Interviewer: What surface of the target does the binder cover?

Designer: A largely hydrophobic helix face and a neighbouring loop on a histidine kinase from Bacteroidota, whose sequence here may be a single domain. None of these binders has been made or tested, so all structures and binding effects are predictions.

Interviewer: The target sequence is: MFNNYDFSGKKILIAEDERTNYLFLEALLKRTNAELIWAETGKSALEAVQKDASIDLILMDIKMPEMNGYEATHEIKKLRPNLPIIAQTAYALAGEKEKILGAGCDDYLSKPIMGKVLLEKIDHYINKK

The starting minibinder is: MNIEDLTEEDLIEIIVDLNGDVEAGDIKAIKLYVKYWERFKELDPNYPEMYLRFYEELKKLLQ

A model of the two together, with the target as the first chain:
């Protein structure tokens, strides 16, 4: 039972190196009308933020090649301190929550991403301001 | 359409559509979720195991 979230006019950057994980996120967000930007690395996520000031929220996979999600979060928050960043993390990694929040992420989600939780967290940070 | 005819993208959409009922503890939805994930694994055997932990936990609960 999904609520009908409407993120029309919102742009969500998805930093995710695994194509199949991106497809799961795309399917979850399909009905919201959000514009989705896919970045396959932390570096390309940072570059996307540098080039596009209209990005409203980032879903950041912490474990990416080259520039990991912690490094990318740090650099992005220098540029846009108020841009919400929700981390994606492996389901049962104890202790990682404090590290994620300490790196500057605003919240986190465990993989596999469940639709209700994803939409509620995005809505909390992206909508109604 | 038979489960054997579903593409990986079809399976992803079905699995995603089941999330709400699985989160609510619906046993019928959990059984279907496990079934479709098992088919997904057949089509994408290289999908990282660390992302399958929730499905594996549900599978154990059904035994």
């Amino acid at each position: 039972m999904f609520n009908n979230y409407d993120f029309s006019g919102k742009k969500i950057l998805i930093a995710e190196d695994e194509r199949t994980n991106y497809l799961f996120l795309e399917a979850l967000l399909k009905r919201t009308n959000a514009e989705l930007i896919w970045a396959e690395t932390g570096k390309s996520a940072l570059e996307a933020v540098q080039k596009d000031a209209s990005i409203d929220l980032i879903l950041m996979d912490i474990k990416m090649p080259e520039m990991n999600g912690y490094e990318a979060t740090h650099e992005i928050k220098k540029l846009r301190p108020n841009l919400p960043i929700i981390a994606q993390t492996a389901y049962a990694l104890a202790g990682e929550k404090e590290k994620i929040l300490g790196a500057g992420c605003d919240d986190y989600l465990s993989k596999p991403i469940m639709g209700k939780v994803l939409l509620e967290k995005i809505d909390h940070y992206i909508n109604k301001k | 359409m038979n489960i054997e005819d579903l593409t990986e993208e079809d399976l992803i959409e079905i699995i995603v559509d089941l999330n709400g009922d699985v989160e609510a503890g619906d046993i019928k939805a959990i059984k279907l979720y496990v079934k479709y994930w098992e088919r997904f694994k057949e089509l994408d055997p290289n999908y990282p195991e660390m992302y399958l932990r929730f499905y594996e936990e549900l599978k154990k609960l059904l035994q």

How do they meet?

Designer: Binder Ile12, Ile15, Val16, Trp37 and Phe40, from the first two helices, surround target Phe24. Binder Asn19, Glu23 and Phe54 lie against target Met114, and binder Tyr51 hydrogen-bonds to target Lys111. Each step changes the template, meaning the best binder so far.

Interviewer: What does Val16Ser + Asp21Phe + Phe40Thr + Tyr51Asp do?

Designer: It is predicted to diminish binding greatly, and no reliable complex emerges. In the template, Val16 touches target Phe24, Ala27 and Leu28, and Phe40 also covers target Phe24. Small polar replacements probably suit that greasy patch poorly, though no change is isolated.

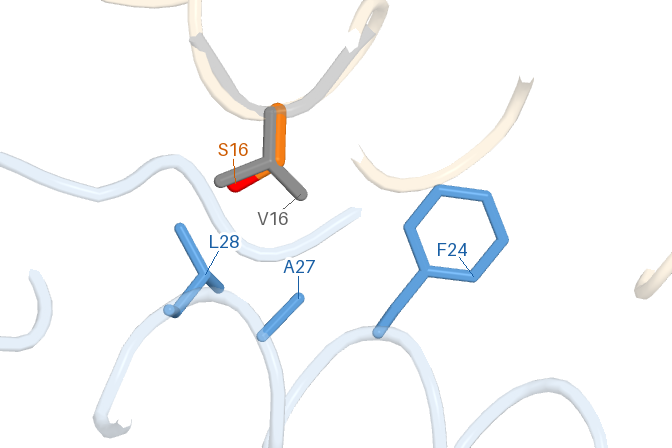
Val16Ser on the template's pose near target Phe24, Ala27 and Leu28, with the old side chain gray, the new orange and the target blue. Each close-up shows one of several predicted models, with close polar atoms joined by dashes; a bond that most other predictions lack is treated as absent in the text.

Interviewer: And Asp17Gln + Asn19Glu + Phe40Leu + Tyr51Arg?

Designer: This step is predicted to be beneficial and becomes the template. Glu19 keeps the contact with target Met114 and adds a hydrogen bond to the backbone of target Gly115. Arg51 gives up target Lys111 to lie along target Phe24 and bond to the backbone of target Ile113. Leu40 still meets target Phe24, and Gln17 grazes target Arg31. Binder Glu8 and Tyr47 lose hydrogen bonds, while Pro48 and Met50 gain packing. Long polar side chains plausibly help by reaching the loop's exposed backbone.

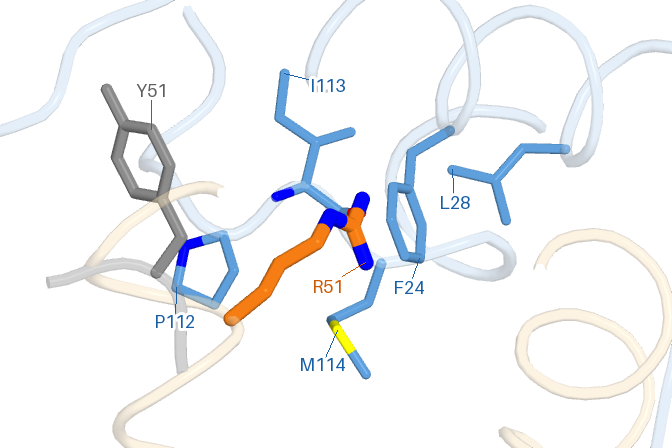
Tyr51Arg, superposed near target Phe24, Leu28, Pro112, Ile113 and Met114.

Interviewer: How about Leu18Ile + Pro48Phe + Met50Gln + Arg51Tyr?

Designer: That is expected to be a weaker binder. Tyr51 rests on target Pro112 but lacks arginine's backbone bond. Phe48 loses proline's contacts with target Thr20 and Asn21, and Gln50 only brushes the surface. Hydrogen bonds from binder Glu8 and Asp44 to target Thr20 return, apparently without compensating.

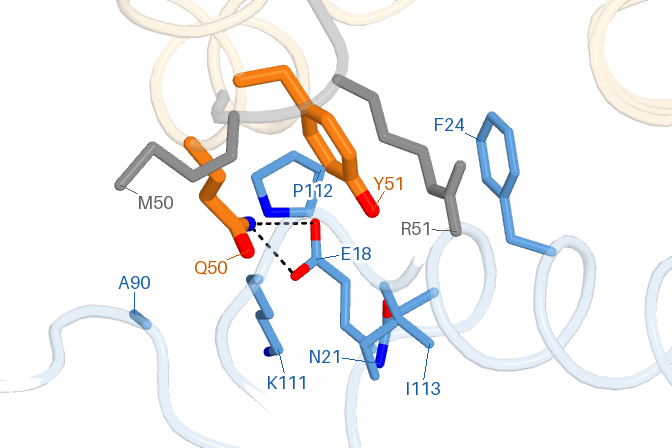
Arg51Tyr + Met50Gln near target Phe24, Lys111, Pro112 and Ile113.

Interviewer: What comes of Gly20Glu + Met50Ser?

Designer: The pair is predicted to boost binding, and both are carried forward. Ser50 keeps methionine's contacts with target Lys111 and Pro112, so a small side chain seems sufficient there. Glu20 just reaches target Met1, and binder Glu23 settles against target Met114. Neither change can take the credit alone.

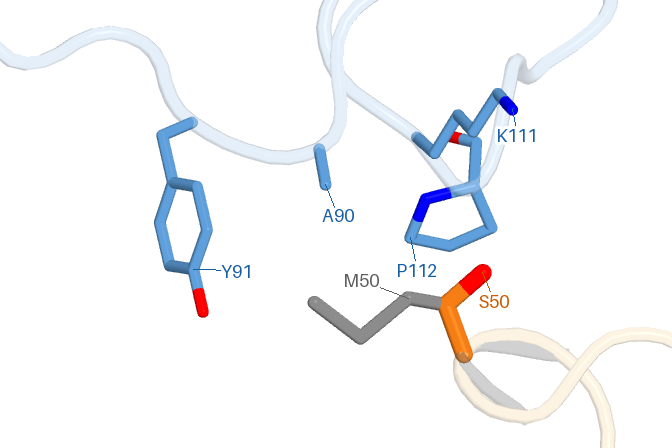
Met50Ser beside target Ala90, Tyr91, Lys111 and Pro112.

Interviewer: And Glu19Asn + Glu20Gly + Asn46Asp + Leu52Lys?

Designer: It is predicted to be strongly deleterious, with no dependable binding mode. Asparagine may be too short to replace Glu19's bond to target Gly115. The other positions have little or no target contact in the template.

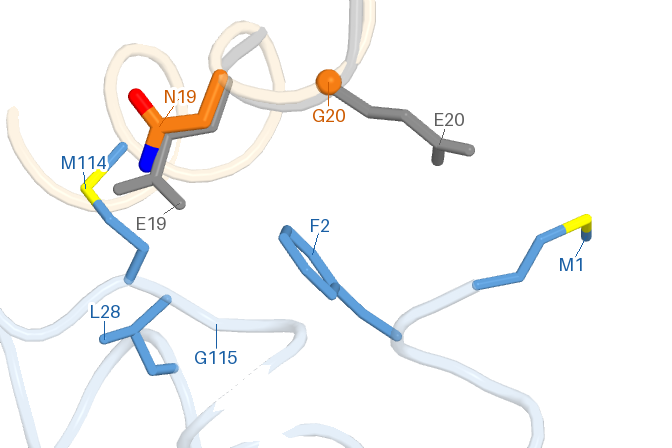
Glu19Asn + Glu20Gly overlaid near target Met1, Phe2, Met114 and Gly115.

Interviewer: What about Glu19Leu + Lys41Glu + Leu58Arg?

Designer: A much weaker binder is expected, and its placement is uncertain. Leucine's side chain cannot accept the hydrogen bond from target Gly115. Binder Lys41 and Leu58 make no lasting target contact, so any effect there may come through the binder's own fold.

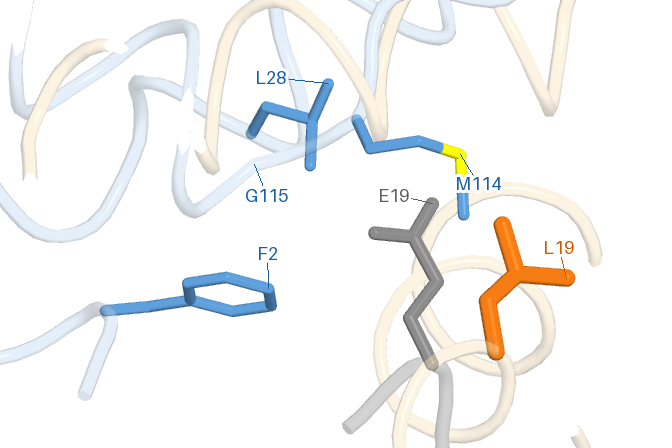
Glu19Leu overlaid near target Phe2, Leu28, Met114 and Gly115.

Interviewer: How does Glu19Leu + Arg51Phe fare?

Designer: Predicted binding diminishes sharply, leaving no trustworthy pose. The side chains that bond to the target backbone at Gly115 and Ile113 are both gone, which suggests that hydrophobic bulk is no substitute.

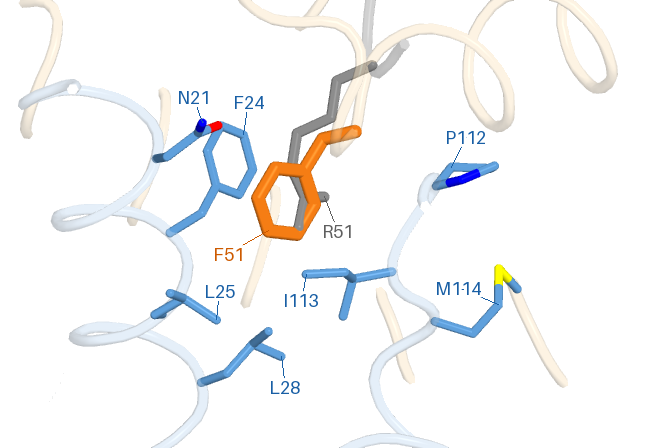
Arg51Phe near target Phe24, Pro112, Ile113 and Met114.

Interviewer: And Val16Tyr + Glu19Thr + Trp37Arg?

Designer: This combination is predicted to be highly deleterious, without a clear docking position. Tyrosine may crowd Val16's place on the target helix, arginine brings charge to where Trp37 meets target Phe24, and threonine probably falls short of target Gly115.

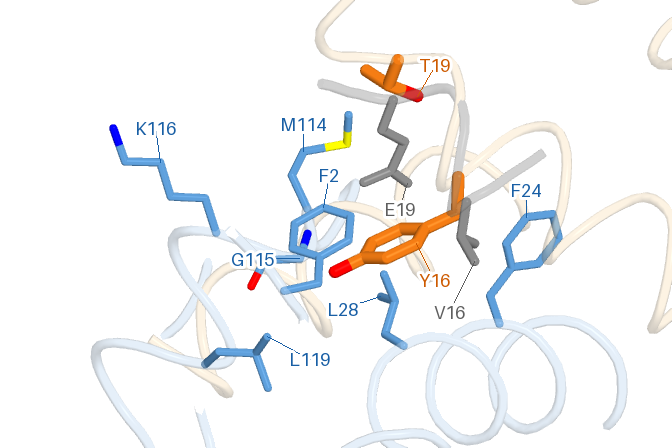
Val16Tyr + Glu19Thr overlaid near target Phe24, Leu28, Met114 and Gly115.

Interviewer: What does Val34Met + Ser50Leu + Arg51Tyr give?

Designer: A far weaker binder is expected, with no settled complex. Losing Arg51's bond to target Ile113 is a plausible cause, as with the earlier tyrosine. Leu50 also adds branched bulk beside target Lys111 and Pro112, while binder Val34 has no regular target contact to lose.

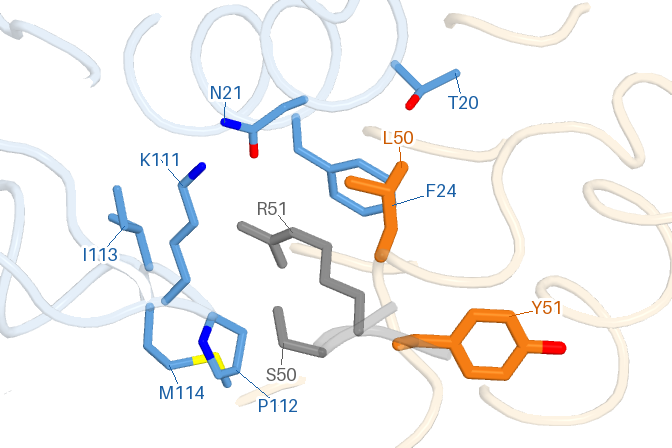
Ser50Leu + Arg51Tyr overlaid near target Phe24, Lys111, Pro112 and Ile113.

Interviewer: Consider Glu19Lys + Glu20Ala + Glu23His + Asn46Glu.

Designer: That is predicted to diminish binding severely, and the new contacts cannot be read reliably. It strips the glutamates facing target Met1, Met114 and Gly115. Lysine, a hydrogen-bond donor, presumably cannot take over Glu19's role as an acceptor.

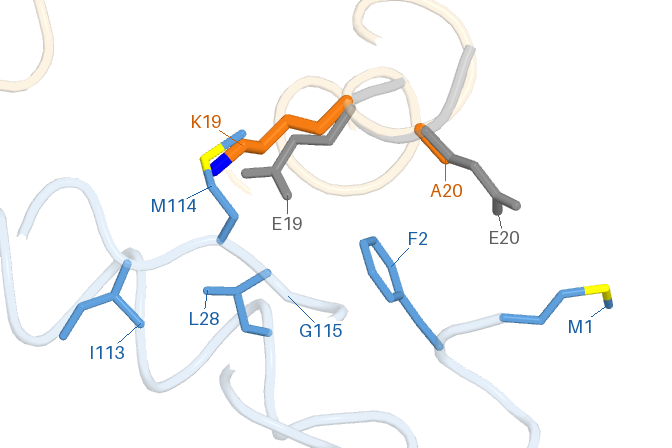
Glu19Lys + Glu20Ala overlaid near target Met1, Phe2, Met114 and Gly115.

Interviewer: And Glu20Leu + Leu40Ile + Arg51Met?

Designer: The predicted effect is strongly deleterious, with the pose in doubt. Methionine resembles arginine's hydrocarbon stem but lacks the tip that bonds to target Ile113. Isoleucine's branching might also fit target Phe24 less well than Leu40 does.

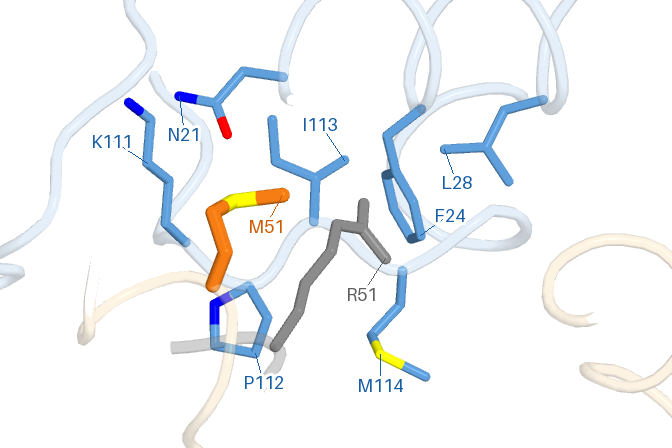
Arg51Met near target Phe24, Pro112, Ile113 and Met114.

Interviewer: What happens with Ile12Phe + Glu13Val + Ser50Asp?

Designer: Binding is predicted to diminish steeply, and no convincing arrangement appears. Valine cannot keep Glu13's salt bridge to target Lys30, and phenylalanine may overfill Ile12's space against target Leu23 and Phe24. Asp50's share is unclear.

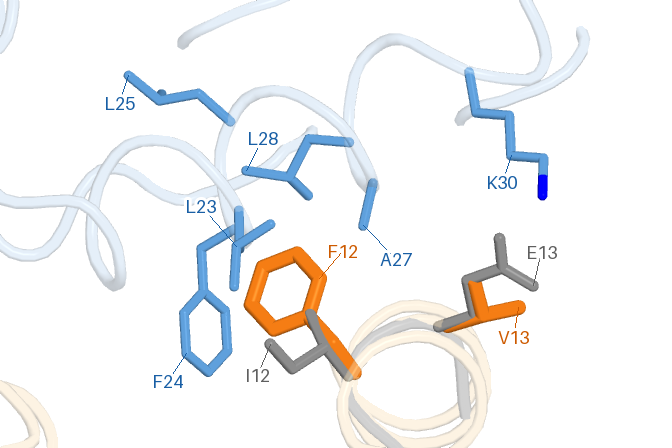
Glu13Val + Ile12Phe overlaid near target Leu23, Phe24, Ala27 and Lys30.

Interviewer: How about Ile12Val + Glu20Arg + Asp44Ser?

Designer: It is expected to be a much weaker binder, lacking a secure pose. Valine may cover target Leu23 and Phe24 less fully. Binder Glu20 and Asp44 only skim the target in this template, so the contacts do not explain so large a loss.

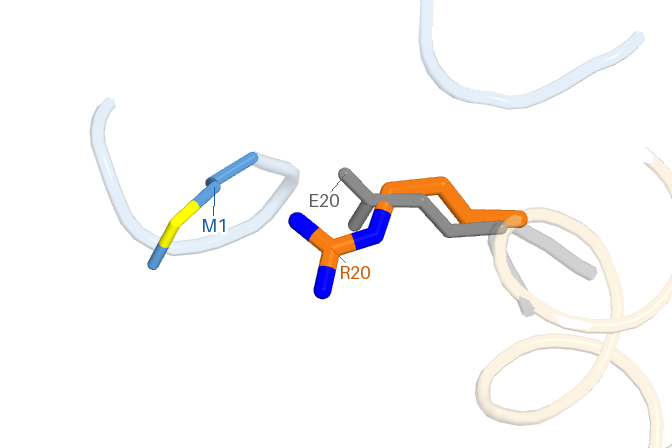
Glu20Arg overlaid beside target Met1.

Interviewer: And Gln17Asp + Trp37Phe + Tyr47Thr?

Designer: This step is predicted to boost binding greatly, making it the template. Asp17, the starting residue, now forms a salt bridge with target Arg31. Phe37 only grazes target Phe24, and Thr47 gives up tyrosine's contacts with target Thr20 and Phe24. Meanwhile binder Ile15 meets target Phe24, Asp44 hydrogen-bonds to target Thr20, and Arg51 adds contact with target Pro112. Trimming the large aromatics may let their neighbours seat better, but that cannot be separated from the salt bridge.

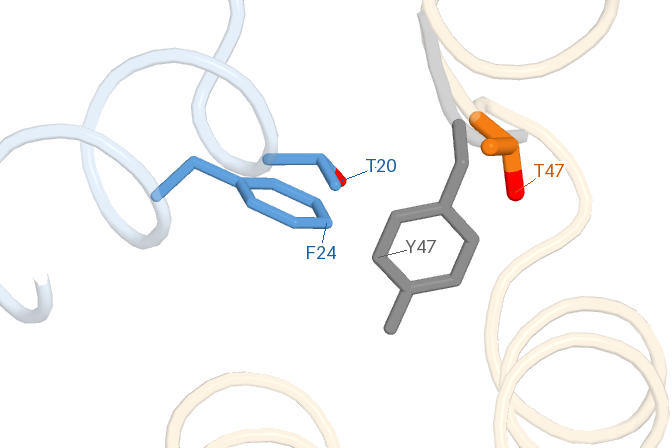
Tyr47Thr near target Thr20 and Phe24.

Interviewer: What about Glu19Asp + Glu20Tyr + Asp44Leu + Arg51Pro?

Designer: Together they are predicted to be very deleterious. Asp19 keeps the charge but misses the bond to target Gly115, suggesting that length matters. In this template Glu20 bonds to the backbone of target Met1, whereas Tyr20 merely leans on target Met1 and Phe2. Leu44 and Pro51 lose the bonds to target Thr20 and Ile113, and proline may also distort the binder's third helix.

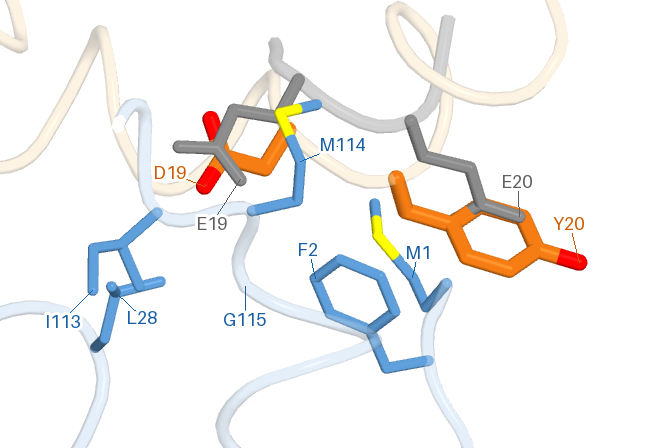
Glu19Asp + Glu20Tyr near target Met1, Phe2, Met114 and Gly115.

Interviewer: And Glu19Asn + Glu20Gly + Ser50Leu + Arg51Tyr?

Designer: A far weaker binder is expected. Much packing remains: Asn19 on target Met114, Leu50 on target Ala90 and Lys111, and Tyr51 on target Phe24 and Pro112. The bonds to the target backbone at Met1, Ile113 and Gly115 all vanish, which probably accounts for the decline.

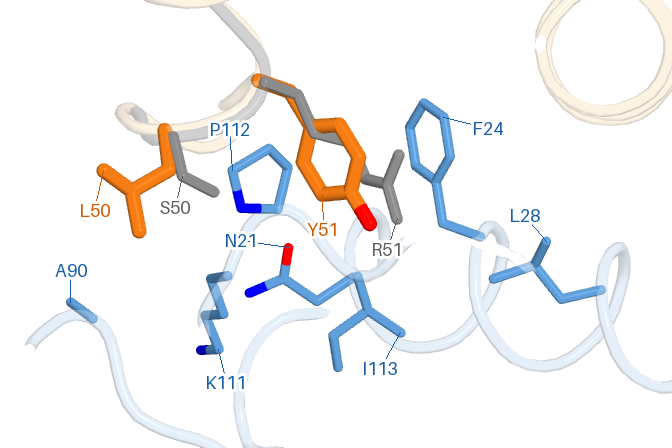
Arg51Tyr + Ser50Leu near target Phe24, Ala90, Lys111 and Pro112.

Interviewer: What does Ile15Tyr + Leu40Trp + Asp44Met + Ser50Phe do?

Designer: It is predicted to diminish binding heavily, with no credible placement. Large rings replacing Ile15 and Leu40 probably crowd target Phe24, Phe50 may crowd the target loop, and methionine cannot reproduce Asp44's bond to target Thr20.

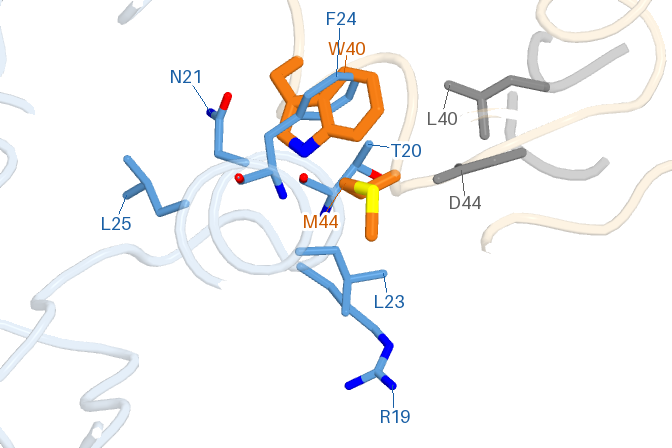
Leu40Trp + Asp44Met overlaid near target Arg19, Thr20, Leu23 and Phe24.

Interviewer: Which design ranks highest overall?

Designer: The template that comes from Gln17Asp + Trp37Phe + Tyr47Thr, expected to be a far stronger binder than the start. Its net changes are Asn19Glu + Gly20Glu + Trp37Phe + Phe40Leu + Tyr47Thr + Met50Ser + Tyr51Arg.

Its sequence is: MNIEDLTEEDLIEIIVDLEEDVEAGDIKAIKLYVKYFERLKELDPNTPESRLRFYEELKKLLQ

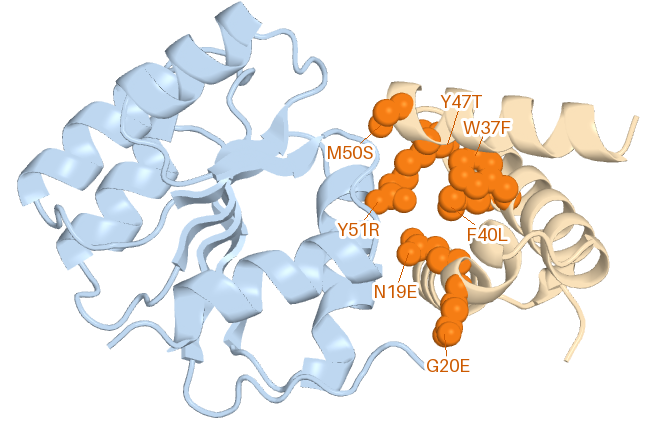
The whole final complex, with the target pale blue, the binder pale orange and side chains that differ from the start as orange spheres.

Interviewer: So what does this target want from a binder?

Designer: The predictions favor moderately sized aliphatic side chains around target Phe24, supplied by binder Ile12, Ile15, Val16 and Leu40, with binder Glu23 and Phe54 covering target Met114. They also favor long polar side chains that reach exposed backbone: Glu19 to target Gly115, Glu20 to target Met1, and Arg51 to target Ile113, with a small Ser50 alongside. At the rim, acidic binder residues fit, as Glu13 and Asp17 pair with target Lys30 and Arg31, and Glu8 and Asp44 bond to target Thr20.

Because the changes come in groups, each preference is an inference. Still, the predictions argue against adding large rings or small polar residues at those aliphatic positions, shortening Glu19 or reversing its charge, and trading backbone hydrogen bonds for packing alone.